Nanobody substitutions against a Bacteroidota thioredoxin domain-containing protein

The target is a thioredoxin domain-containing protein from Bacteroidota: MTDSLKQKIATEKGLIAYFYSDRCAPCISLRPKVSQMVGGGFPGMGLVFINSEDHPETTAHFSVFANPAIIVFFEGKEYRRYSKYISINELGGDIERIYTMVFE

The starting nanobody, numbered sequentially along its chain, is: QVQLVESGGGLVQAGGSLRLSCAASGFTVSKRRMHWYRQAPGKEREWVAAIGIIGGIAHYADSVKGRFTISRDNAKNTVYLQMNSLKPEDTAVYYCNVRIRREDGRVPAYWGQGTQVTVSS

The two are predicted to dock like this:
Amino acid sequence: MTDSLKQKIATEKGLIAYFYSDRCAPCISLRPKVSQMVGGGFPGMGLVFINSEDHPETTAHFSVFANPAIIVFFEGKEYRRYSKYISINELGGDIERIYTMVFE
Amino acid sequence: QVQLVESGGGLVQAGGSLRLSCAASGFTVSKRRMHWYRQAPGKEREWVAAIGIIGGIAHYADSVKGRFTISRDNAKNTVYLQMNSLKPEDTAVYYCNVRIRREDGRVPAYWGQGTQVTVSS
């Protein structure tokens, strides 16, 4: 998982990494909302889901200490990260500020 | 099925205004990033404007900024392009566009037929 995620970060214009746990109720309820917002509003962004319990080495490599966590990358670089109480409007607004410059 | 139908084009004098409409079916415009593009004769299709899903934030190409306004009416499932202070260089076929992710993971672009805008000097 770690190497494949690193490769996607390096090669894609924009990528969202979503770290979750099956025991994390906020993760489960937030996941479809993030998926819908990204797919509808930012179709050029890649979206990858990482189960933190299945991939502790990947979670540690990216310094993820709580779930849910979202890391947004543009052109190989971390742009922003979010954890715990993640606002869809804040996430979407942050992506909106960059997306047109990278993809349009 | 996904359809986009542009309308509202026509012949107008320089300095005039037109409002283009894009009636959408097969999807909900408020849940999708929507675009206007244009193509002048002998030129590549160029991006004009976009409206996002979060807060309805609009973006514009530099050549139209301050003169064009993208908007939508969710009740009518329609996107608009208000074009003011039109110039001869705005003459083009204007297209509405959306990208929709399919079940196989592809994200095809859908285009309308276009509407002609002709600005005379």

All structures and effects described here are model predictions, untested by experiment.

The first trial takes the starting design as the reference. Is the binder worse after R32->K + I53->F + R99->P + V107->W? R32 in CDR1 grazes the target's G39 and G40, I53 in CDR2 rests on target M37 and G41, and CDR3's R99 and V107 meet target P43. Yes, predicted binding is far worse, with no reliable pose. The aromatics may crowd the site, or proline may distort CDR3.

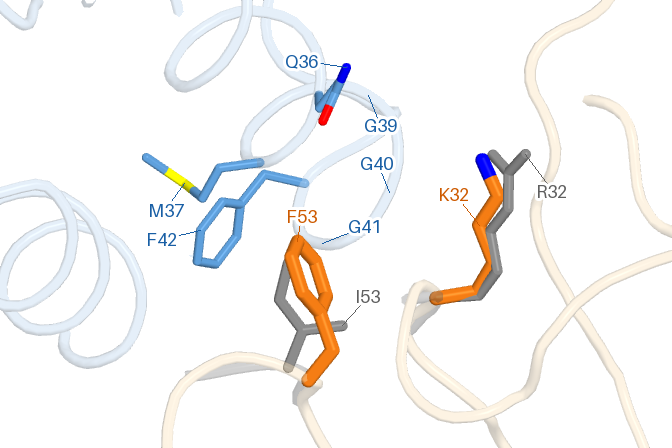
I53->F and R32->K overlaid on the reference pose near target M37 and G39 to F42, with old side chains gray, new ones orange and target residues blue. These views use one predicted model apiece and draw its polar contacts as dashes; the description keeps to bonds found in a majority of the models.

Does K31->H + G52->Q + I54->M + R101->S improve binding? I54 lies against the target's M37, N89 and G92, while K31 brushes target G40 and G41, G52 target E96, and R101 target P43 and M45. No, predicted binding falls sharply and the placement becomes uncertain. Position 52 may lack room for glutamine, though any of the four could be responsible.

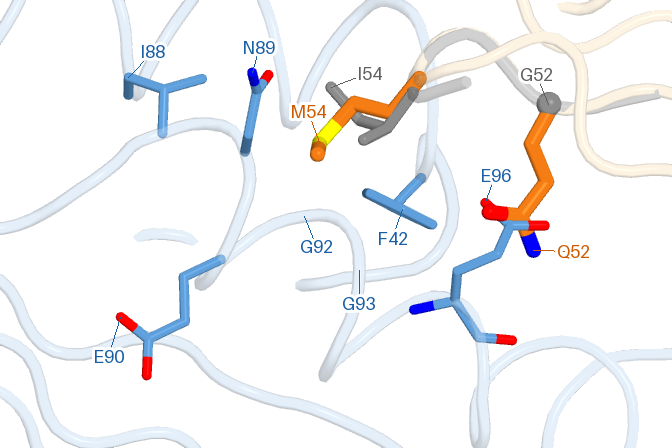
I54->M and G52->Q overlaid on the reference pose near target N89, G92 and E96.

Should I53->V + I57->V + R99->K + E103->S be avoided? I53 contacts target M37 and G41, I57 target E96, and R99 target P43, while the binder's E103 has no lasting contact. No, it boosts predicted binding, and this variant becomes the reference. V53 loses M37, V57 keeps E96, and K99 adds a salt bridge to target E104, against which the binder's H35 now settles. The charge pair may help, but its contribution is not isolated.

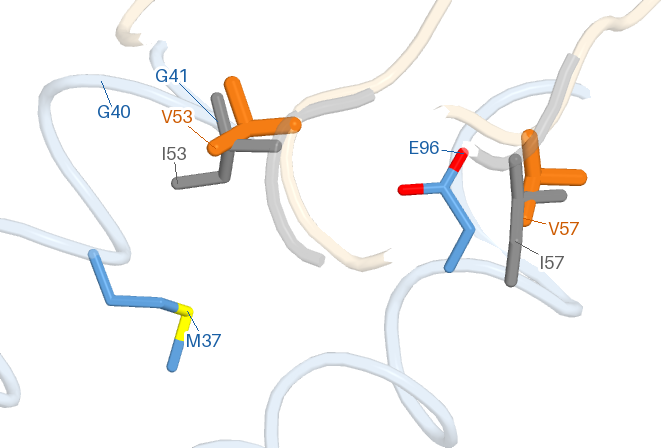
I53->V and I57->V beside target M37, G41 and E96.

How would you describe the impact of G52->D + V107->P? G52 skims the target's E96, and V107 leans on its P43. Strongly negative, most likely, as the model finds no convincing complex. Aspartate would put a negative charge beside that glutamate, and proline could reshape CDR3.

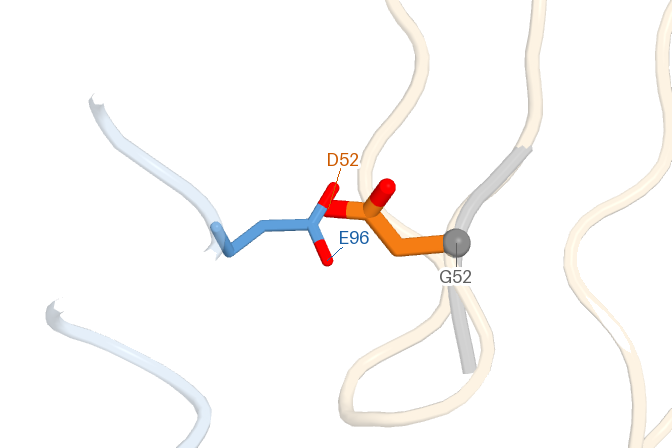
G52->D overlaid on the reference pose beside target E96.

Consider K31->Y + V53->F, where K31 lightly touches target G40 and G41 and V53 sits on G41. Does it raise, lower or preserve binding? It lowers predicted binding greatly, leaving no dependable pose. Both variants with F53 have now fared badly, hinting that a ring fits poorly against this glycine-rich helix end.

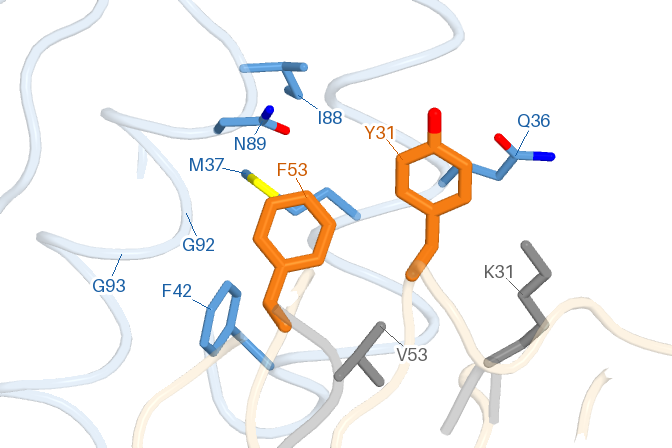
V53->F and K31->Y with target Q36, M37, F42 and N89.

Is the binder worse after K31->L + R32->W + R33->Y + V57->N? K31 and R32 skirt the target's G39 to G41, and V57 touches its E96. R33 hydrogen-bonds to target T100 and the G40 and G41 backbone, lies against G41, F42 and Y99, and forms a salt bridge with E96. Yes, it is predicted to be much worse, with no settled placement. Losing R33's charge and reach is a plausible cause.

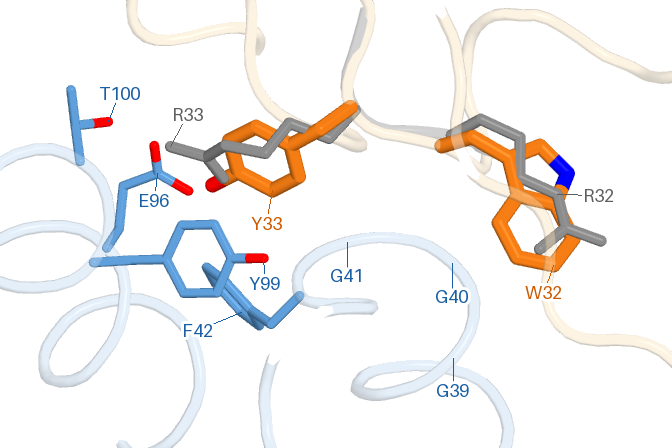
R33->Y and R32->W overlaid on the reference pose near target G40, E96 and Y99.

Does H35->A + H59->Y improve binding? H35 in CDR1 rests against target E104, while H59 in CDR2 hydrogen-bonds to target E96 and contacts T100. No, it makes predicted binding worse. Y59 keeps those contacts and adds a bond to E96's backbone, but A35 loses E104 and the binder's V57 loses E96. The losses may outweigh the extra bond.

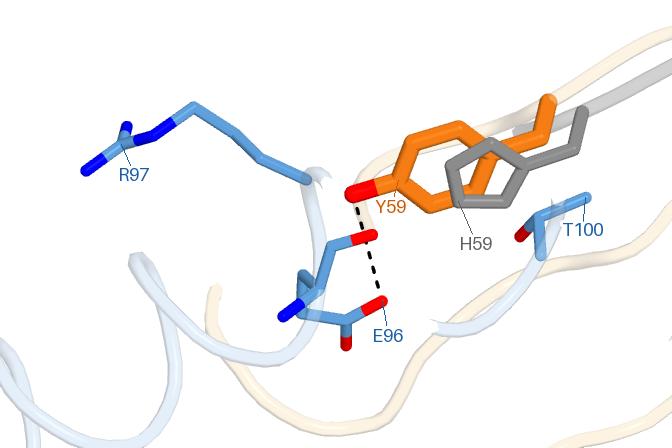
H59->Y beside target E96, R97 and T100.

Should V53->S + I54->T + R101->V + V107->F be avoided? V53 covers target G41, I54 target M37 and G92, and V107 target P43, while R101 now hydrogen-bonds to the backbone of target P43 and M45. Yes, predicted binding drops steeply, and no credible pose emerges. Valine cannot make arginine's side-chain bonds, and CDR2 gives up hydrophobic surface, so several losses may combine.

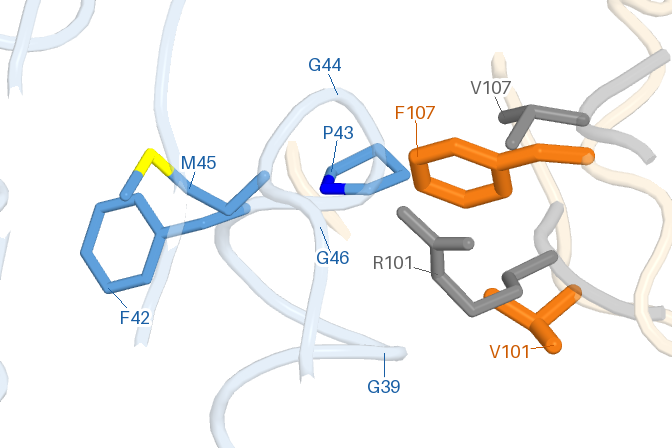
V107->F and R101->V overlaid on the reference pose near target P43 and M45.

What is the impact of R33->N + R101->L? R33 spans the target's G40 to F42 and its E96 helix, and R101 holds the backbone of target P43 and M45. Very negative, most likely, with the binder's position unresolved. Asparagine is short and neutral, and leucine's side chain cannot hydrogen-bond, so two polar anchors probably go together.

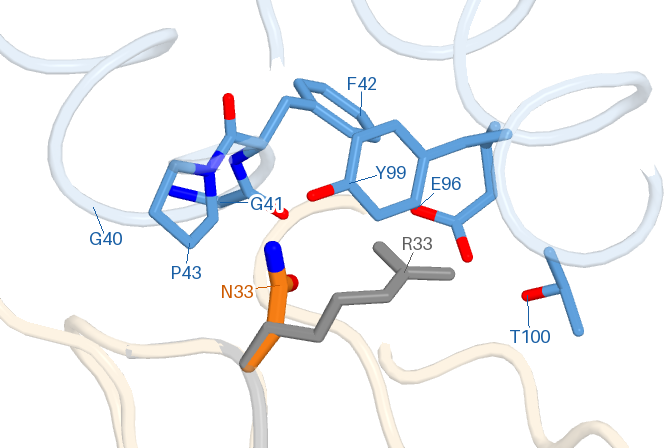
R33->N overlaid on the reference pose near target G41, E96 and Y99.

Consider H35->Q + I54->L, with H35 against target E104 and I54 against target M37 and G92. Does it raise, lower or preserve binding? It roughly preserves predicted binding, and the reference stays. Q35 hydrogen-bonds to E104, and L54 keeps both neighbors while reaching target I88. These conservative swaps seem to fill similar roles, though opposing effects could cancel.

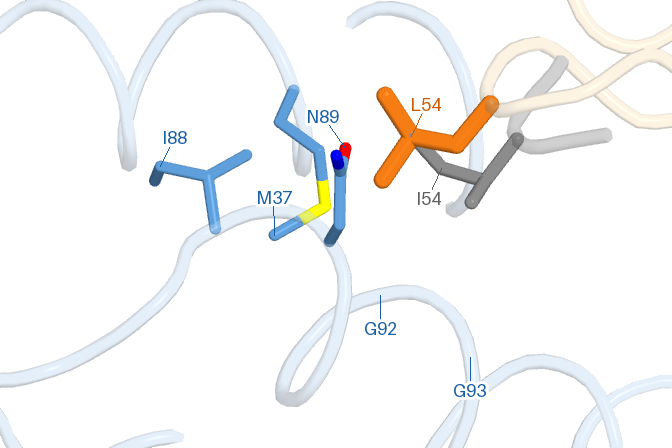
I54->L among target M37, I88 and G92.

Is the binder worse after V53->I + V57->I? These valines contact the target's G41 and E96, respectively. Yes, it is far worse in the prediction, with no trustworthy pose. Both isoleucines were present in the starting design, and the contacts do not explain this result.

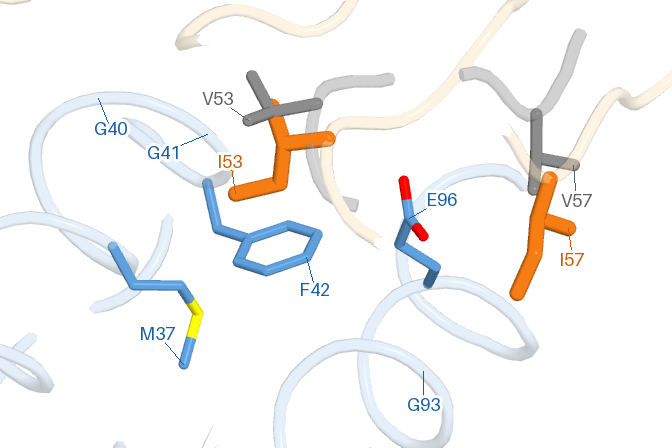
V53->I and V57->I near target M37, G41 and E96.

Does I54->L + H59->Y improve binding? I54 meets target M37 and G92, and H59 bonds to target E96 and lies along T100. No, predicted binding is much weaker, and the model cannot place the binder reliably. L54 was tolerated alongside Q35, whereas both variants with Y59 have lost ground. That casts suspicion on tyrosine without proving it responsible.

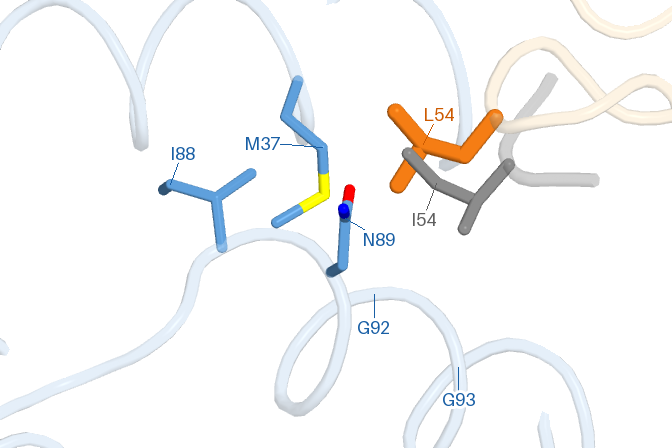
I54->L with target M37, I88, N89 and G92.

Should R33->Y + R101->E be avoided? R33 pairs with target E96 amid its other contacts, and R101 bonds to the backbone of target P43 and M45. Yes, predicted binding plunges, without a clear pose. Tyrosine cannot form the salt bridge, and glutamate is probably a poor partner for backbone carbonyls that suit arginine.

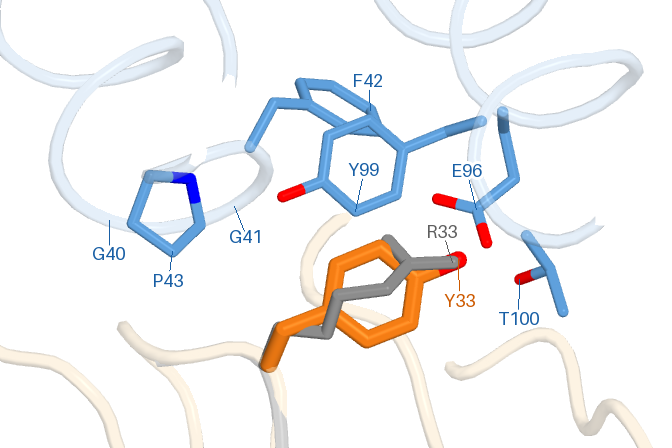
R33->Y overlaid on the reference pose near target F42, E96 and Y99.

How would you describe the impact of I54->W + R101->F? I54 nestles against target M37 and G92, and R101 grips the backbone of target P43 and M45. Heavily negative, most likely, and no stable placement is found. Tryptophan may be too large beside the helix, while phenylalanine offers no side-chain hydrogen bonds.

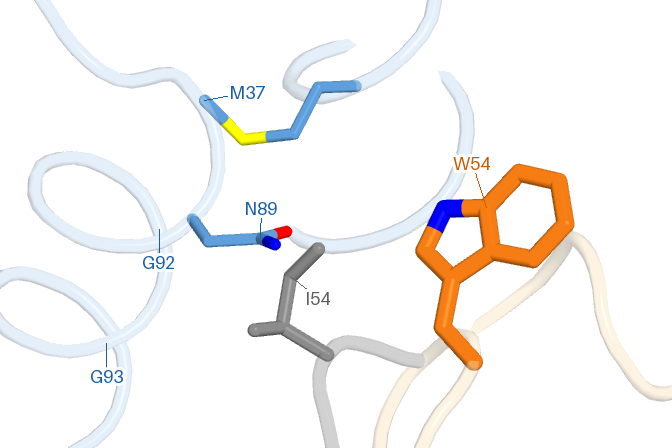
I54->W overlaid on the reference pose near target M37, N89 and G92.

Consider R32->Q + H35->N, where R32 grazes target G39 and G40 and H35 rests on target E104. Does it raise, lower or preserve binding? It raises predicted binding, making this the new reference. Q32 keeps the same light touch, and N35 only brushes E104. No new contact accounts for the gain; perhaps these smaller polar residues help CDR1 settle.

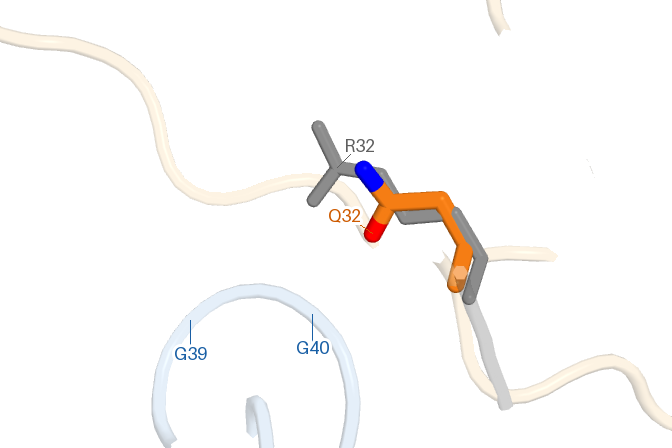
R32->Q beside target G39 and G40.

Is the binder worse after V53->I + P108->E? V53 sits on target G41, and P108 in CDR3 has no persistent target contact. No, it is predicted to bind better and becomes the reference. I53 regains target M37, while E108 makes no lasting contact. The added packing may help, but V53->I fared badly alongside V57->I, so context or an indirect effect of E108 could matter.

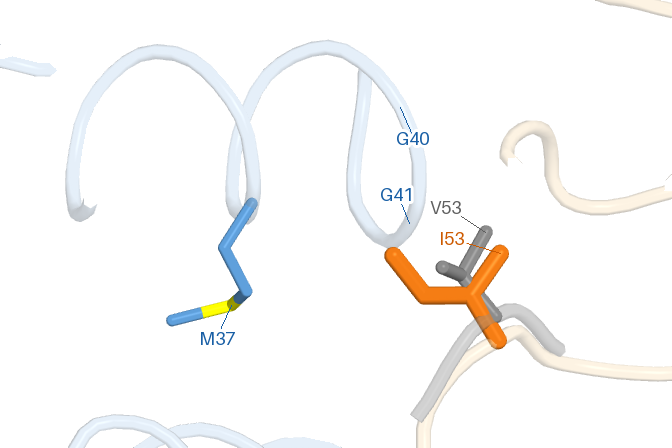
V53->I beside target M37, G40 and G41.

Does N35->Y + I54->L improve binding? N35 just reaches target E104, and I54 now rests on target G92. No, it makes predicted binding worse. Y35 bonds to and leans on E104, L54 adds target M37, and I53 adds target G40, but K99 loses target P43. The bulky tyrosine may displace CDR3, offsetting the new contacts.

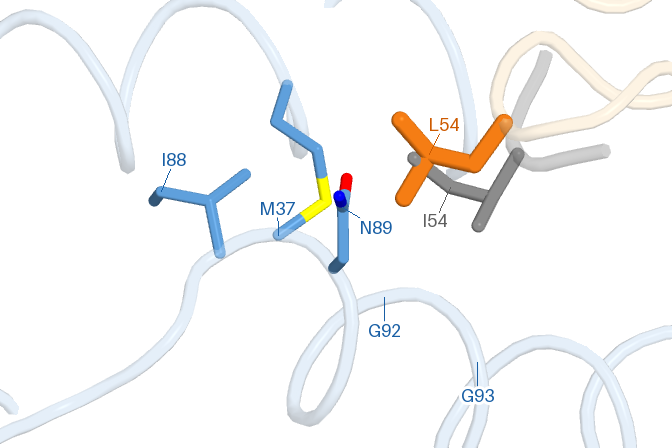
I54->L near target M37, I88 and G92.

Should R33->L + R101->K be avoided? R33 links the target's G40 to F42 with its E96 and Y99, while R101 touches target G39 and bonds to the P43 and M45 backbone. Yes, predicted binding drops greatly, with no well-defined pose. Leucine forfeits the salt bridge, and lysine, though positive, may not reproduce arginine's spread of hydrogen bonds.

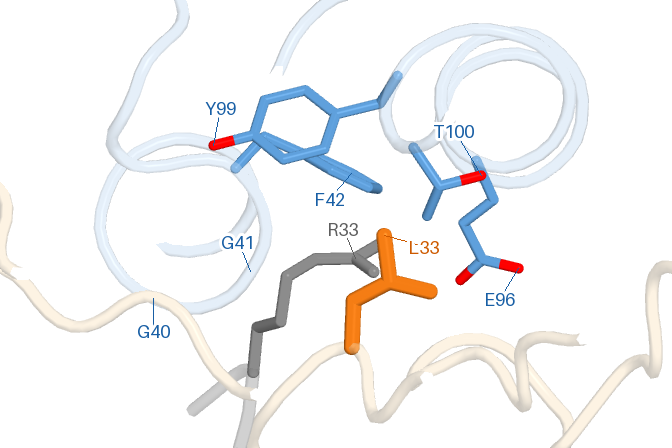
R33->L with target G41, F42, E96 and Y99.

What is the impact of I53->A + V107->A? I53 covers target M37 and G41, and V107 meets target P43. Strongly negative, most likely. A107 still reaches P43, but A53 only skims target G40 and G41, R33 no longer rests on G41, and I54 loses target G92. K99 regains its salt bridge to target E104, which apparently cannot make up for the looser packing.

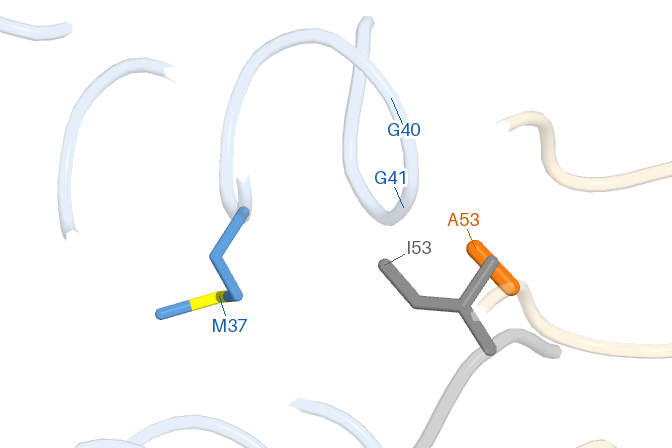
I53->A beside target M37, G40 and G41.

The best design overall carries R32->Q + H35->N + I57->V + R99->K + E103->S + P108->E, with position 53 back to isoleucine. It is predicted to bind far better than the start, with moderate confidence in its interface: QVQLVESGGGLVQAGGSLRLSCAASGFTVSKQRMNWYRQAPGKEREWVAAIGIIGGVAHYADSVKGRFTISRDNAKNTVYLQMNSLKPEDTAVYYCNVKIRRSDGRVEAYWGQGTQVTVSS

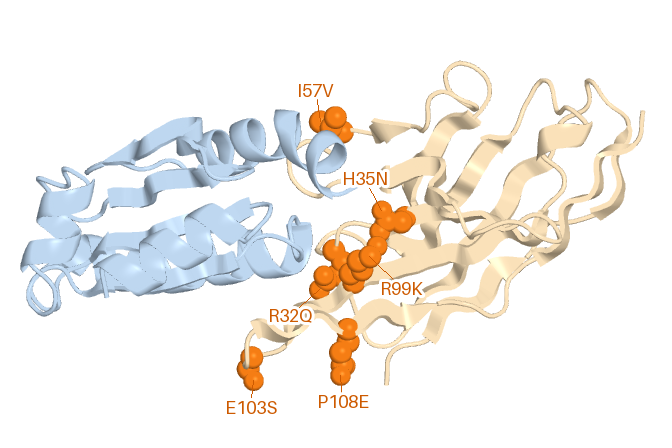
The final complex, with the target pale blue, the binder pale orange and side chains that differ from the start as orange spheres.

The predictions favor a binder with two arginine anchors. R33 connects the target's G40 to F42 stretch with E96 and Y99, and R101 bonds to the backbone of target P43 and M45. Every variant replacing either fares far worse, although always with other substitutions present.

Around these anchors, the predictions favor medium-sized aliphatic side chains: I53 on target M37 and G41, I54 on target G92, V57 on target E96 and V107 on target P43, which K99 also touches. H59 supplies a hydrogen bond to target E96, while the unchanged framework residues Y37 and W47 hold the target's C-terminal end around T100 and E104. Neutral amides appear to suit binder positions 32 and 35.

The predictions argue against aromatics at binder positions 53, 54 and 107, tyrosine at 35 or 59, very small residues at 53, replacing G52, and new prolines in CDR3. These warnings all come from combined substitutions, and extra contacts alone do not reliably improve predicted binding.